# Fitting a minibinder to a Dysgonomonas lipocalin-like protein

The surface our binder covers is a patch of β-strands and neighbouring loops, mixing aromatic and aliphatic side chains with polar groups and acidic residues. It belongs to a lipocalin-like domain-containing protein from Dysgonomonas.

Target sequence: MNTKDLLLIATIVFTMILGCTPKNNTQEAKVNGWYFVDFKAPDSIGEIIVSIKDFDSLKFESWKVTNIDGVDSVYVINGKVKPSKMKVYGDATRKSIGKFIVFLYNGQKICMPMLNDRIDKGNFAISSQALSSNKDKMLEMYESLKEEID

Starting 90-residue binder: MKRKKKAKYILLVVIPNMSSDEAFEKAKKAIKEAIKELDPEGESRILEARKNENIVAFLVLFVGEADDLHDVLFEEYGYSDPIIDSKKVE

Co-folded model of the target and the binder:
Amino acid sequence: MNTKDLLLIATIVFTMILGCTPKNNTQEAKVNGWYFVDFKAPDSIGEIIVSIKDFDSLKFESWKVTNIDGVDSVYVINGKVKPSKMKVYGDATRKSIGKFIVFLYNGQKICMPMLNDRIDKGNFAISSQALSSNKDKMLEMYESLKEEID
Amino acid sequence: MKRKKKAKYILLVVIPNMSSDEAFEKAKKAIKEAIKELDPEGESRILEARKNENIVAFLVLFVGEADDLHDVLFEEYGYSDPIIDSKKVE
């Protein structure tokens, strides 16, 4: 009988009993990452494609389409999956041509792009209507995701 | 029925995760069709269209409500996350 296993189990249960309710302990405790969209599911979220732990890099960027005054920059998180996950991601994007994938962040659907092409190099972009012009909020999400990778 | 005054905007429409020339042309066509549906009077038009490896972007002169364009792009064309930033012109 392994005493360390019993202590670990007791520690997890004790944390739950103390009323600490992190989101990952609910029925909606899904990891941050890209998912297939499944409209038959109650939340329209299907199987995971890649999690945040499969991300190799993230880069916070501003996107400026034009120099016309009064049109703001949009903010985007560009990323790549680890080389070991490029095939999984590429296959998933191929299966999703003409369909959607969805990025979850802390249980929330951040963006749900339609795919029109397979993506072989593991690259992706995260942005949303609600956040794209809010530099501080986009930076906050970027910093949080960056910490979770590291 | 309430009087409806349609404002004129310059819209920046950004669609992330678009990586091919085919995806870009489909998005451009979708925006042209949505504009024609929402502004049949013909003033609205794409002013500029650009892409890079992850993103397509359109500068649009639009007579109407940006939320209506968003809804058409979502409901009829499946673009669930177009980012639309607007500046009122008139």
């Amino acid at each position: 009988m392994n005493t360390k296993d019993l202590l670990l189990i007791a520690t997890i249960v004790f944390t739950m009993i103390l009323g600490c309710t992190p989101k990952n302990n609910t029925q909606e405790a899904k990891v941050n990452g890209w998912y297939f969209v499944d409209f038959k599911a109650p939340d329209s979220i299907g199987e995971i494609i890649v999690s945040i732990k499969d991300f190799d890099s993230l880069k916070f960027e501003s996107w400026k389409v034009t120099n016309i005054d009064g049109v703001d920059s949009v903010y985007v998180i560009n990323g790549k999956v680890k080389p070991s996950k490029m095939k999984v991601y590429g296959d998933a994007t191929r299966k999703s041509i003409g369909k959607f994938i969805v990025f979850l962040y802390n249980g929330q659907k951040i963006c749900m792009p339609m795919l029109n092409d397979r993506i072989d190099k593991g690259n992706f972009a995260i942005s949303s209507q609600a956040l794209s012009s809010n530099k501080d909020k986009m930076l906050e999400m970027y910093e949080s995701l960056k910490e979770e990778i590291d | 029925m309430k009087r409806k005054k349609k404002a004129k905007y310059i819209l920046l429409v950004v669609i992330p995760n678009m990586s091919s020339d085919e995806a870009f042309e489909k998005a451009k066509k979708a925006i042209k069709e949505a504009i024609k549906e929402l502004d049949p009077e013909g003033e609205s038009r794409i002013l500029e269209a650009r892409k890079n490896e992850n993103i397509v972007a359109f500068l649009v002169l639009f007579v109407g409500e940006a939320d209506d364009l968003h809804d058409v792009l979502f409901e009829e064309y499946g673009y669930s996350d177009p980012i639309i930033d607007s500046k009122k012109v008139e």

All structures and binding effects here are computed, not measured. Each mutant is built on and compared with the baseline, the best design so far.

## 1. E53→L

Problem: Binder loop residue E53 only grazes target N123. What does a leucine do here?

Solution: The mutant ranks lower and has no reliable docked position. So slight a contact explains little, though this loop may prefer a polar residue.

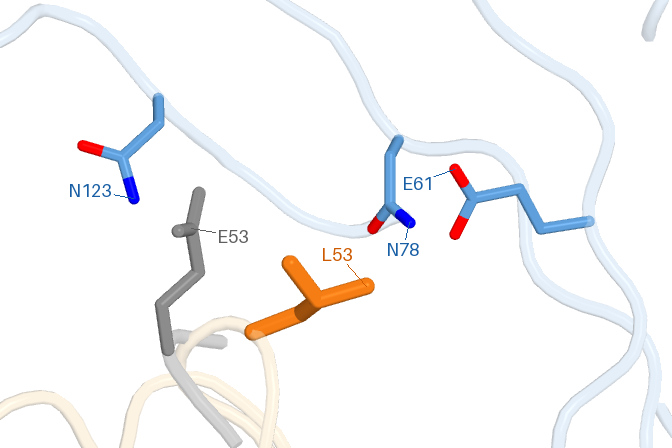
E53→L on the earlier pose near E61, N78 and N123, with the old side chain gray, the new orange and target residues blue. Each close-up shows one of several predicted models, with close polar atoms joined by dashes; the text goes by what most predictions agree on, which may be fewer bonds.

## 2. S80→D

Problem: In a binder loop, S80 hydrogen-bonds to the backbone of target M112. Can aspartate stand in?

Solution: The swap is predicted to impair binding, and placement becomes uncertain. Serine's hydroxyl can donate a hydrogen bond, which a carboxylate cannot, and that may matter here.

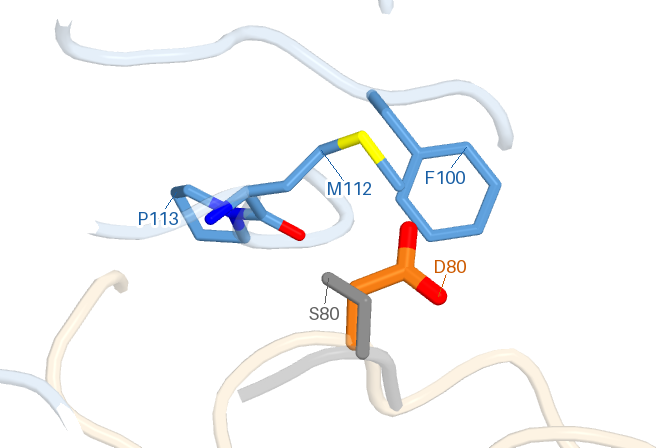
S80→D on the earlier pose, beside target F100, M112 and P113.

## 3. D85→S

Problem: D85, on the binder's fourth strand, lies near the similarly charged target D72. What follows from serine?

Solution: This mutant ranks higher and becomes the baseline. S85 hydrogen-bonds to the D72 backbone, so a small hydroxyl probably fits better than a carboxylate on a short stalk.

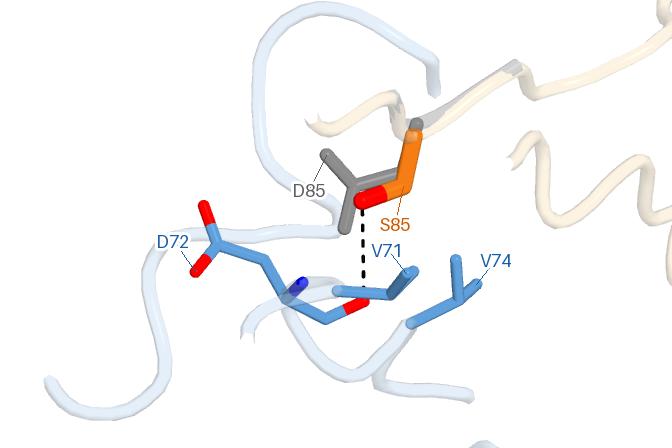
D85→S in the new pose, with target V71, D72 and V74.

## 4. N17→L

Problem: Binder loop residue N17 rests against target A125 and hydrogen-bonds to its backbone. Will similarly sized leucine serve?

Solution: It ranks far lower, with no dependable pose. Leucine's side chain cannot hydrogen-bond, so it probably leaves that backbone group without a partner.

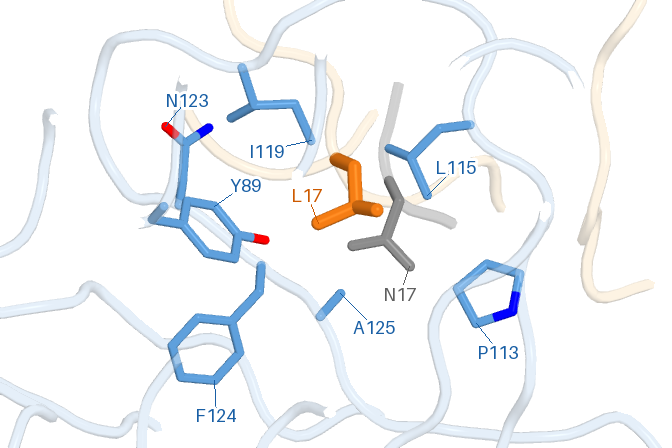
N17→L near target P113, F124 and A125.

## 5. K4→I and I83→S

Problem: Binder K4 has no lasting target contact, while fourth-strand I83 nestles against target V74, S127, S128, Q129 and S132. What if both change?

Solution: The pair is predicted to impair binding severely, and docking is uncertain. Lost packing at 83 is the likelier cause, but this mutant cannot separate the swaps.

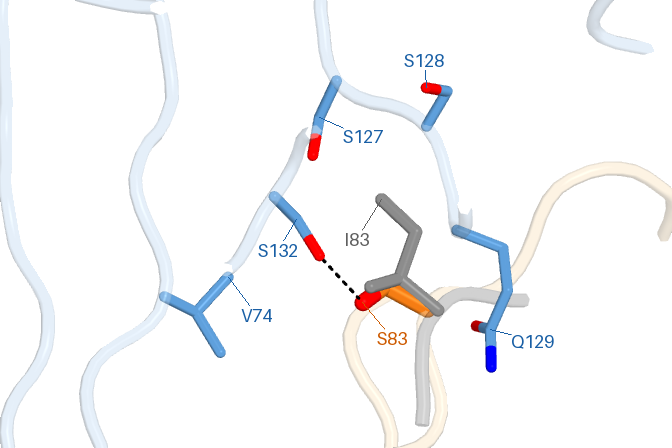
I83→S among target V74, S127, S128, Q129 and S132.

## 6. L59→Y

Problem: L59, on the binder's third strand, leans on target V65. How does an aromatic ring fare?

Solution: The ranking hardly moves, and the baseline stays. Tyrosine keeps V65 and reaches target K64 too, suggesting spare room but little to gain from filling it.

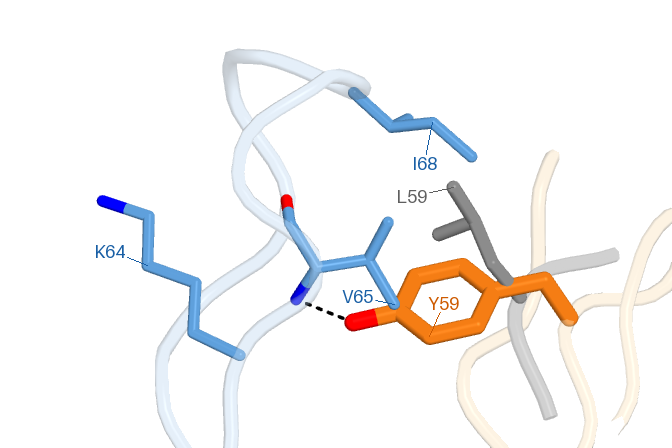
L59→Y beside target K64, V65 and I68.

## 7. I55→F

Problem: I55, on the same binder strand, sits against target W63 and V76. What does phenylalanine make of them?

Solution: The mutant ranks lower. F55 keeps both partners and binder D81 gains a bond to the target M112 backbone, but binder N52 loses target E61 and W63, and binder N54 its bond to target N78. The ring may crowd this spot.

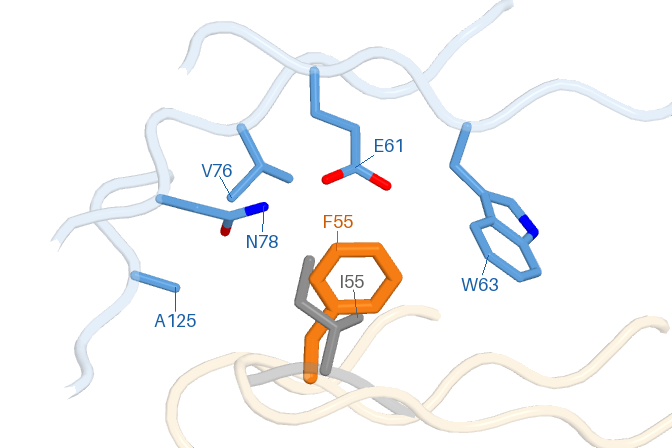
I55→F with target W63, V76 and N78.

## 8. K87→D

Problem: Fourth-strand binder K87 lies against target G70. What happens when its charge is reversed?

Solution: The reversal is predicted to impair binding. D87 merely brushes target N67, I68 and D72, and binder I10 loses target V71, although binder D81 gains contacts with target M112. A short acid probably suits this acidic loop less than lysine does.

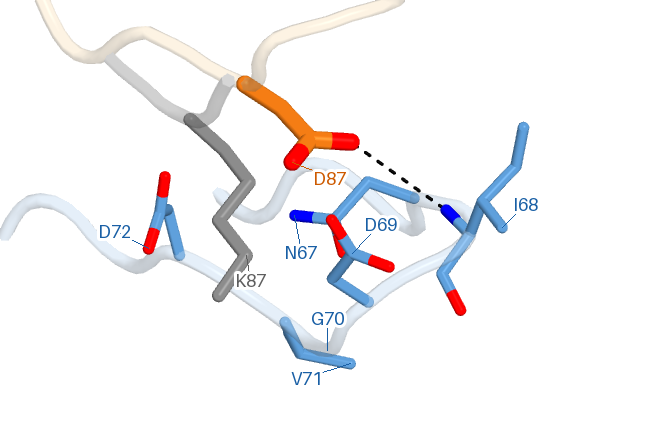
K87→D at the target loop containing D69, G70 and D72.

## 9. K4→L and S85→E

Problem: Binder K4 makes no steady contact, and binder S85 bonds to the target D72 backbone. What do leucine and glutamate bring?

Solution: Predicted binding is about the same, so the baseline stands. L4 finds no steady partner, and E85 puts negative charge near D72 again. Perhaps the longer acid is easier to accommodate than aspartate, or L4 offsets a cost; charge alone does not explain position 85.

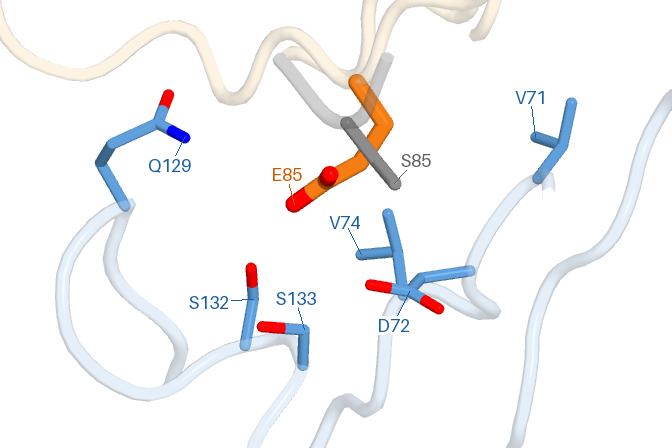
S85→E near target V71, D72 and V74.

## 10. N54→D

Problem: Binder loop residue N54 touches target N78, N123 and F124, hydrogen-bonding to the first two and to the backbone of the third. Is aspartate equivalent?

Solution: The mutant ranks far lower and cannot be placed reliably. The shape is similar, so the added charge or lost amide donor is probably responsible.

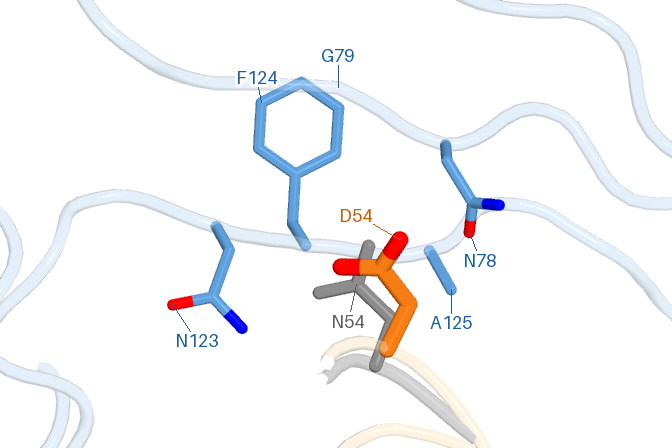
N54→D on the earlier pose, with target N78, N123 and F124.

## 11. N54→H

Problem: Can histidine take over binder N54's contacts with target N78, N123 and F124?

Solution: This swap is also predicted to impair binding, though less severely, and the pose is again uncertain. Histidine can donate a hydrogen bond, but the site seems to prefer a compact, neutral amide.

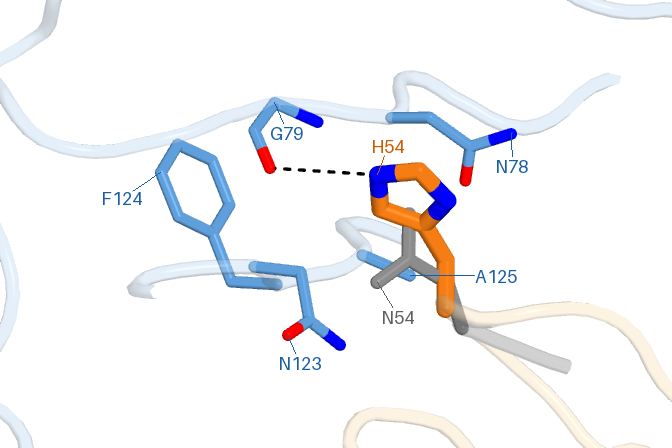
N54→H beside target N78, N123 and F124.

## 12. L12→Y

Problem: On the binder's first strand, L12 meets target V74. What does the larger tyrosine offer?

Solution: It ranks lower. Y12 reaches target W63 and V65 as well as V74, while binder D81 loses target P113. The extra bulk may disturb the fit elsewhere.

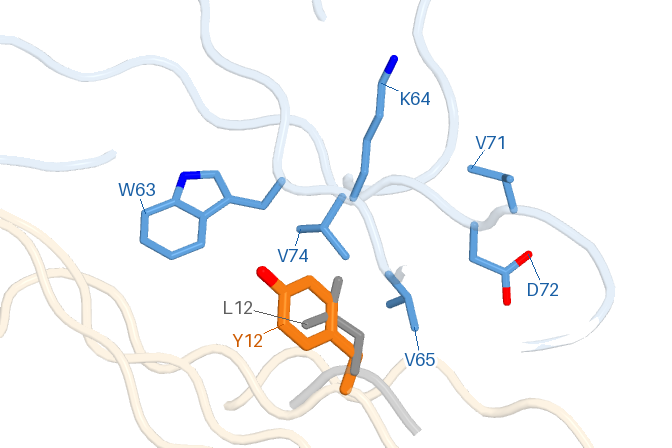
L12→Y against target W63, V65 and V74.

## 13. I83→G

Problem: Binder I83 contacts target V74, S127, S128, Q129 and S132. What if its side chain is removed?

Solution: Glycine is predicted to impair binding greatly, leaving no trustworthy pose. This isolates position 83 as important, probably because isoleucine both fills the site and favors a strand.

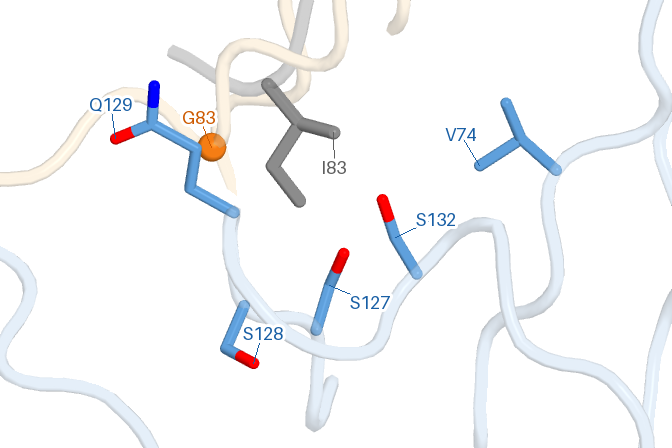
I83→G amid target V74, S127, S128, Q129 and S132.

## 14. I55→A

Problem: Binder I55 touches target W63 and V76. What comes of trimming it to alanine?

Solution: The mutant ranks far higher and is the new baseline. A55 keeps only W63, which binder V14 now contacts too. Hydrogen bonds from binder N52 to target E61, and from binder N54 to target N78 and N123, disappear, so they appear dispensable. Taken with phenylalanine's result, this suggests less bulk lets the sheet settle around W63.

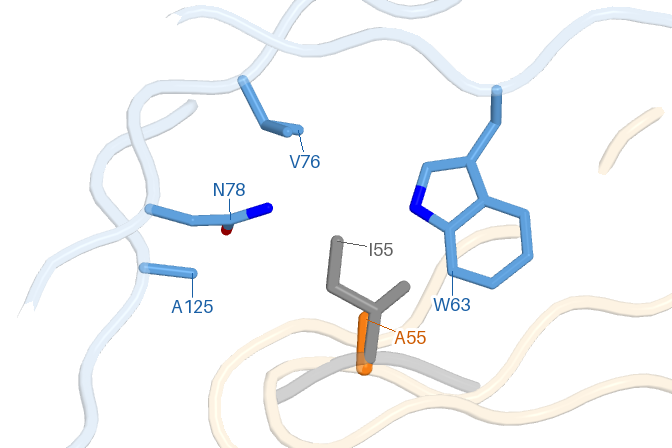
I55→A beside target W63 and V76.

## 15. A57→G and P82→V

Problem: Third-strand binder A57 rests on target W63, and binder loop residue P82 skims target Q129. How do glycine and valine do together?

Solution: They are predicted to improve binding, and both enter the baseline. G57 and V82 only graze those respective partners, the pose shifts, and binder D81 gains contact with target P113. More room for W63 or a freer loop could be responsible; neither swap is tested alone.

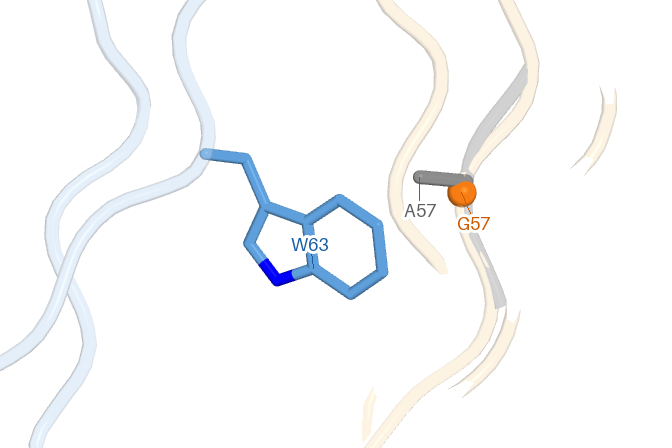
A57→G next to target W63.

## 16. V56→L

Problem: Third-strand binder V56 has only a glancing contact with target W63. Does leucine change things?

Solution: The ranking is essentially level, and the baseline is kept. L56 is just as marginal, and binder N54 loses its bond to the target F124 backbone. This position probably contributes little directly.

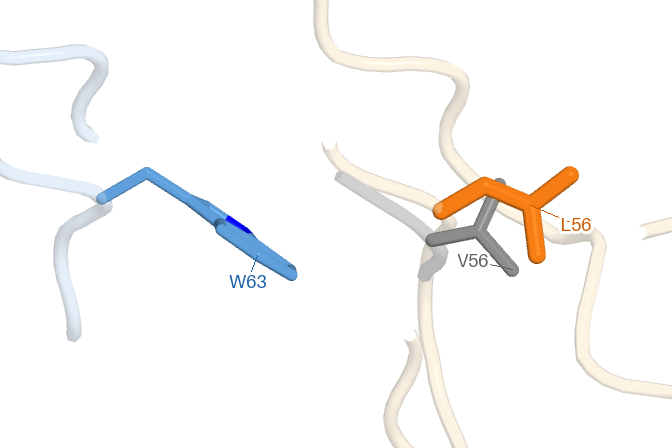
V56→L near target W63.

## 17. I83→H

Problem: Binder I83 spans target V74, S127, S128, Q129 and S132. How does a polar ring suit these mostly polar neighbours?

Solution: Histidine ranks far lower. It hydrogen-bonds to Q129 but loses V74, and the pose shifts. Binder S85 gains packing with target D72, while binder I84 loses its backbone bond to Q129 and binder I10 loses target V71. Isoleucine's nonpolar, branched shape seems to matter more than an added bond.

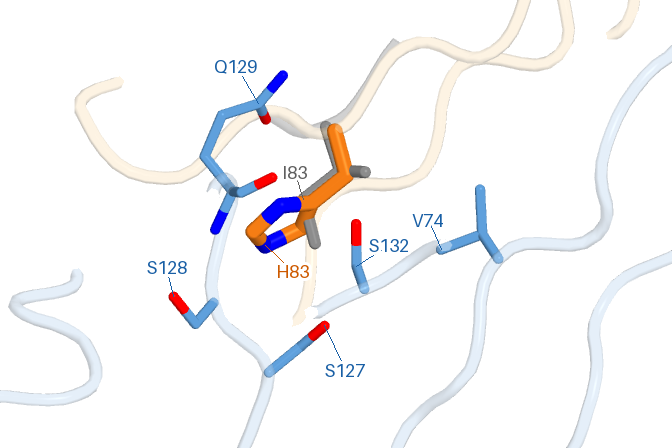
H83 from the I83→H swap, with target V74, S127, S128, Q129 and S132.

## 18. R50→H and I83→D

Problem: Second-strand binder R50 brushes target W63, while binder I83 occupies the site between target V74 and Q129. What do histidine and aspartate do?

Solution: Together they are predicted to impair binding sharply, with no credible docked position. Charge at 83 is the likely cause, given the other swaps there, but H50's share is unknown.

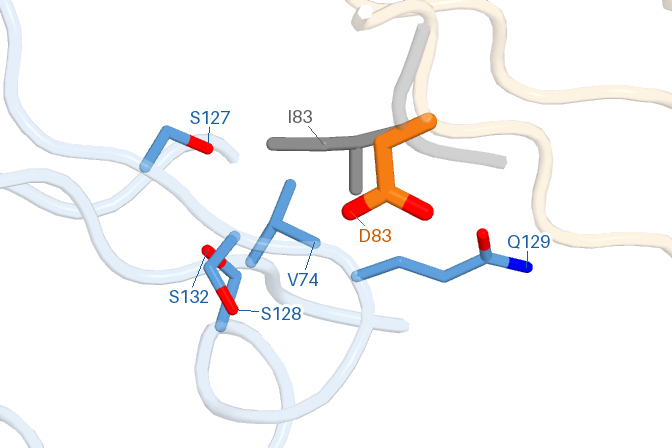
I83→D facing target V74, S127, S128, Q129 and S132.

## What this target wants

The best design carries D85→S, I55→A, A57→G and P82→V. It ranks far higher than the start, with a confidently predicted interface.

Final sequence: MKRKKKAKYILLVVIPNMSSDEAFEKAKKAIKEAIKELDPEGESRILEARKNENAVGFLVLFVGEADDLHDVLFEEYGYSDVIISSKKVE

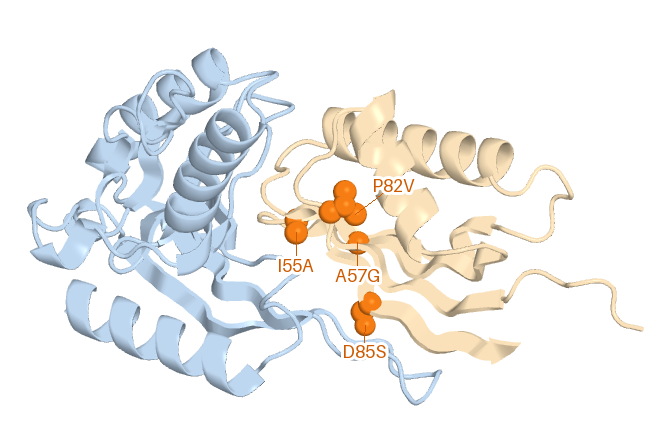
The final complex, with the target pale blue, the binder pale orange and the changed side chains as orange spheres.

The predictions favor a binder sheet that meets target W63, V65 and V74 with modest nonpolar side chains: L12, V14 and especially a small A55. G57 and V82 are supported only as a pair. Binder I83 appears to be an anchor, reaching target V74 and the loop around Q129, to which the neighbouring I84 backbone bonds.

Around this core, the predictions favor neutral polar binder residues facing the target's backbone: N17 at A125, N54 at F124, S80 at M114 in the final pose, and S85 at D72. Binder K87 suits the acidic loop at target D69.

They disfavor aromatic bulk at binder positions 12 and 55, aspartate at 54, 80, 85 and 87, histidine at 54, leucine at 17 and 53, and every tested replacement of I83. Positions 56 and 59 tolerate the larger residues tried, without predicted gain.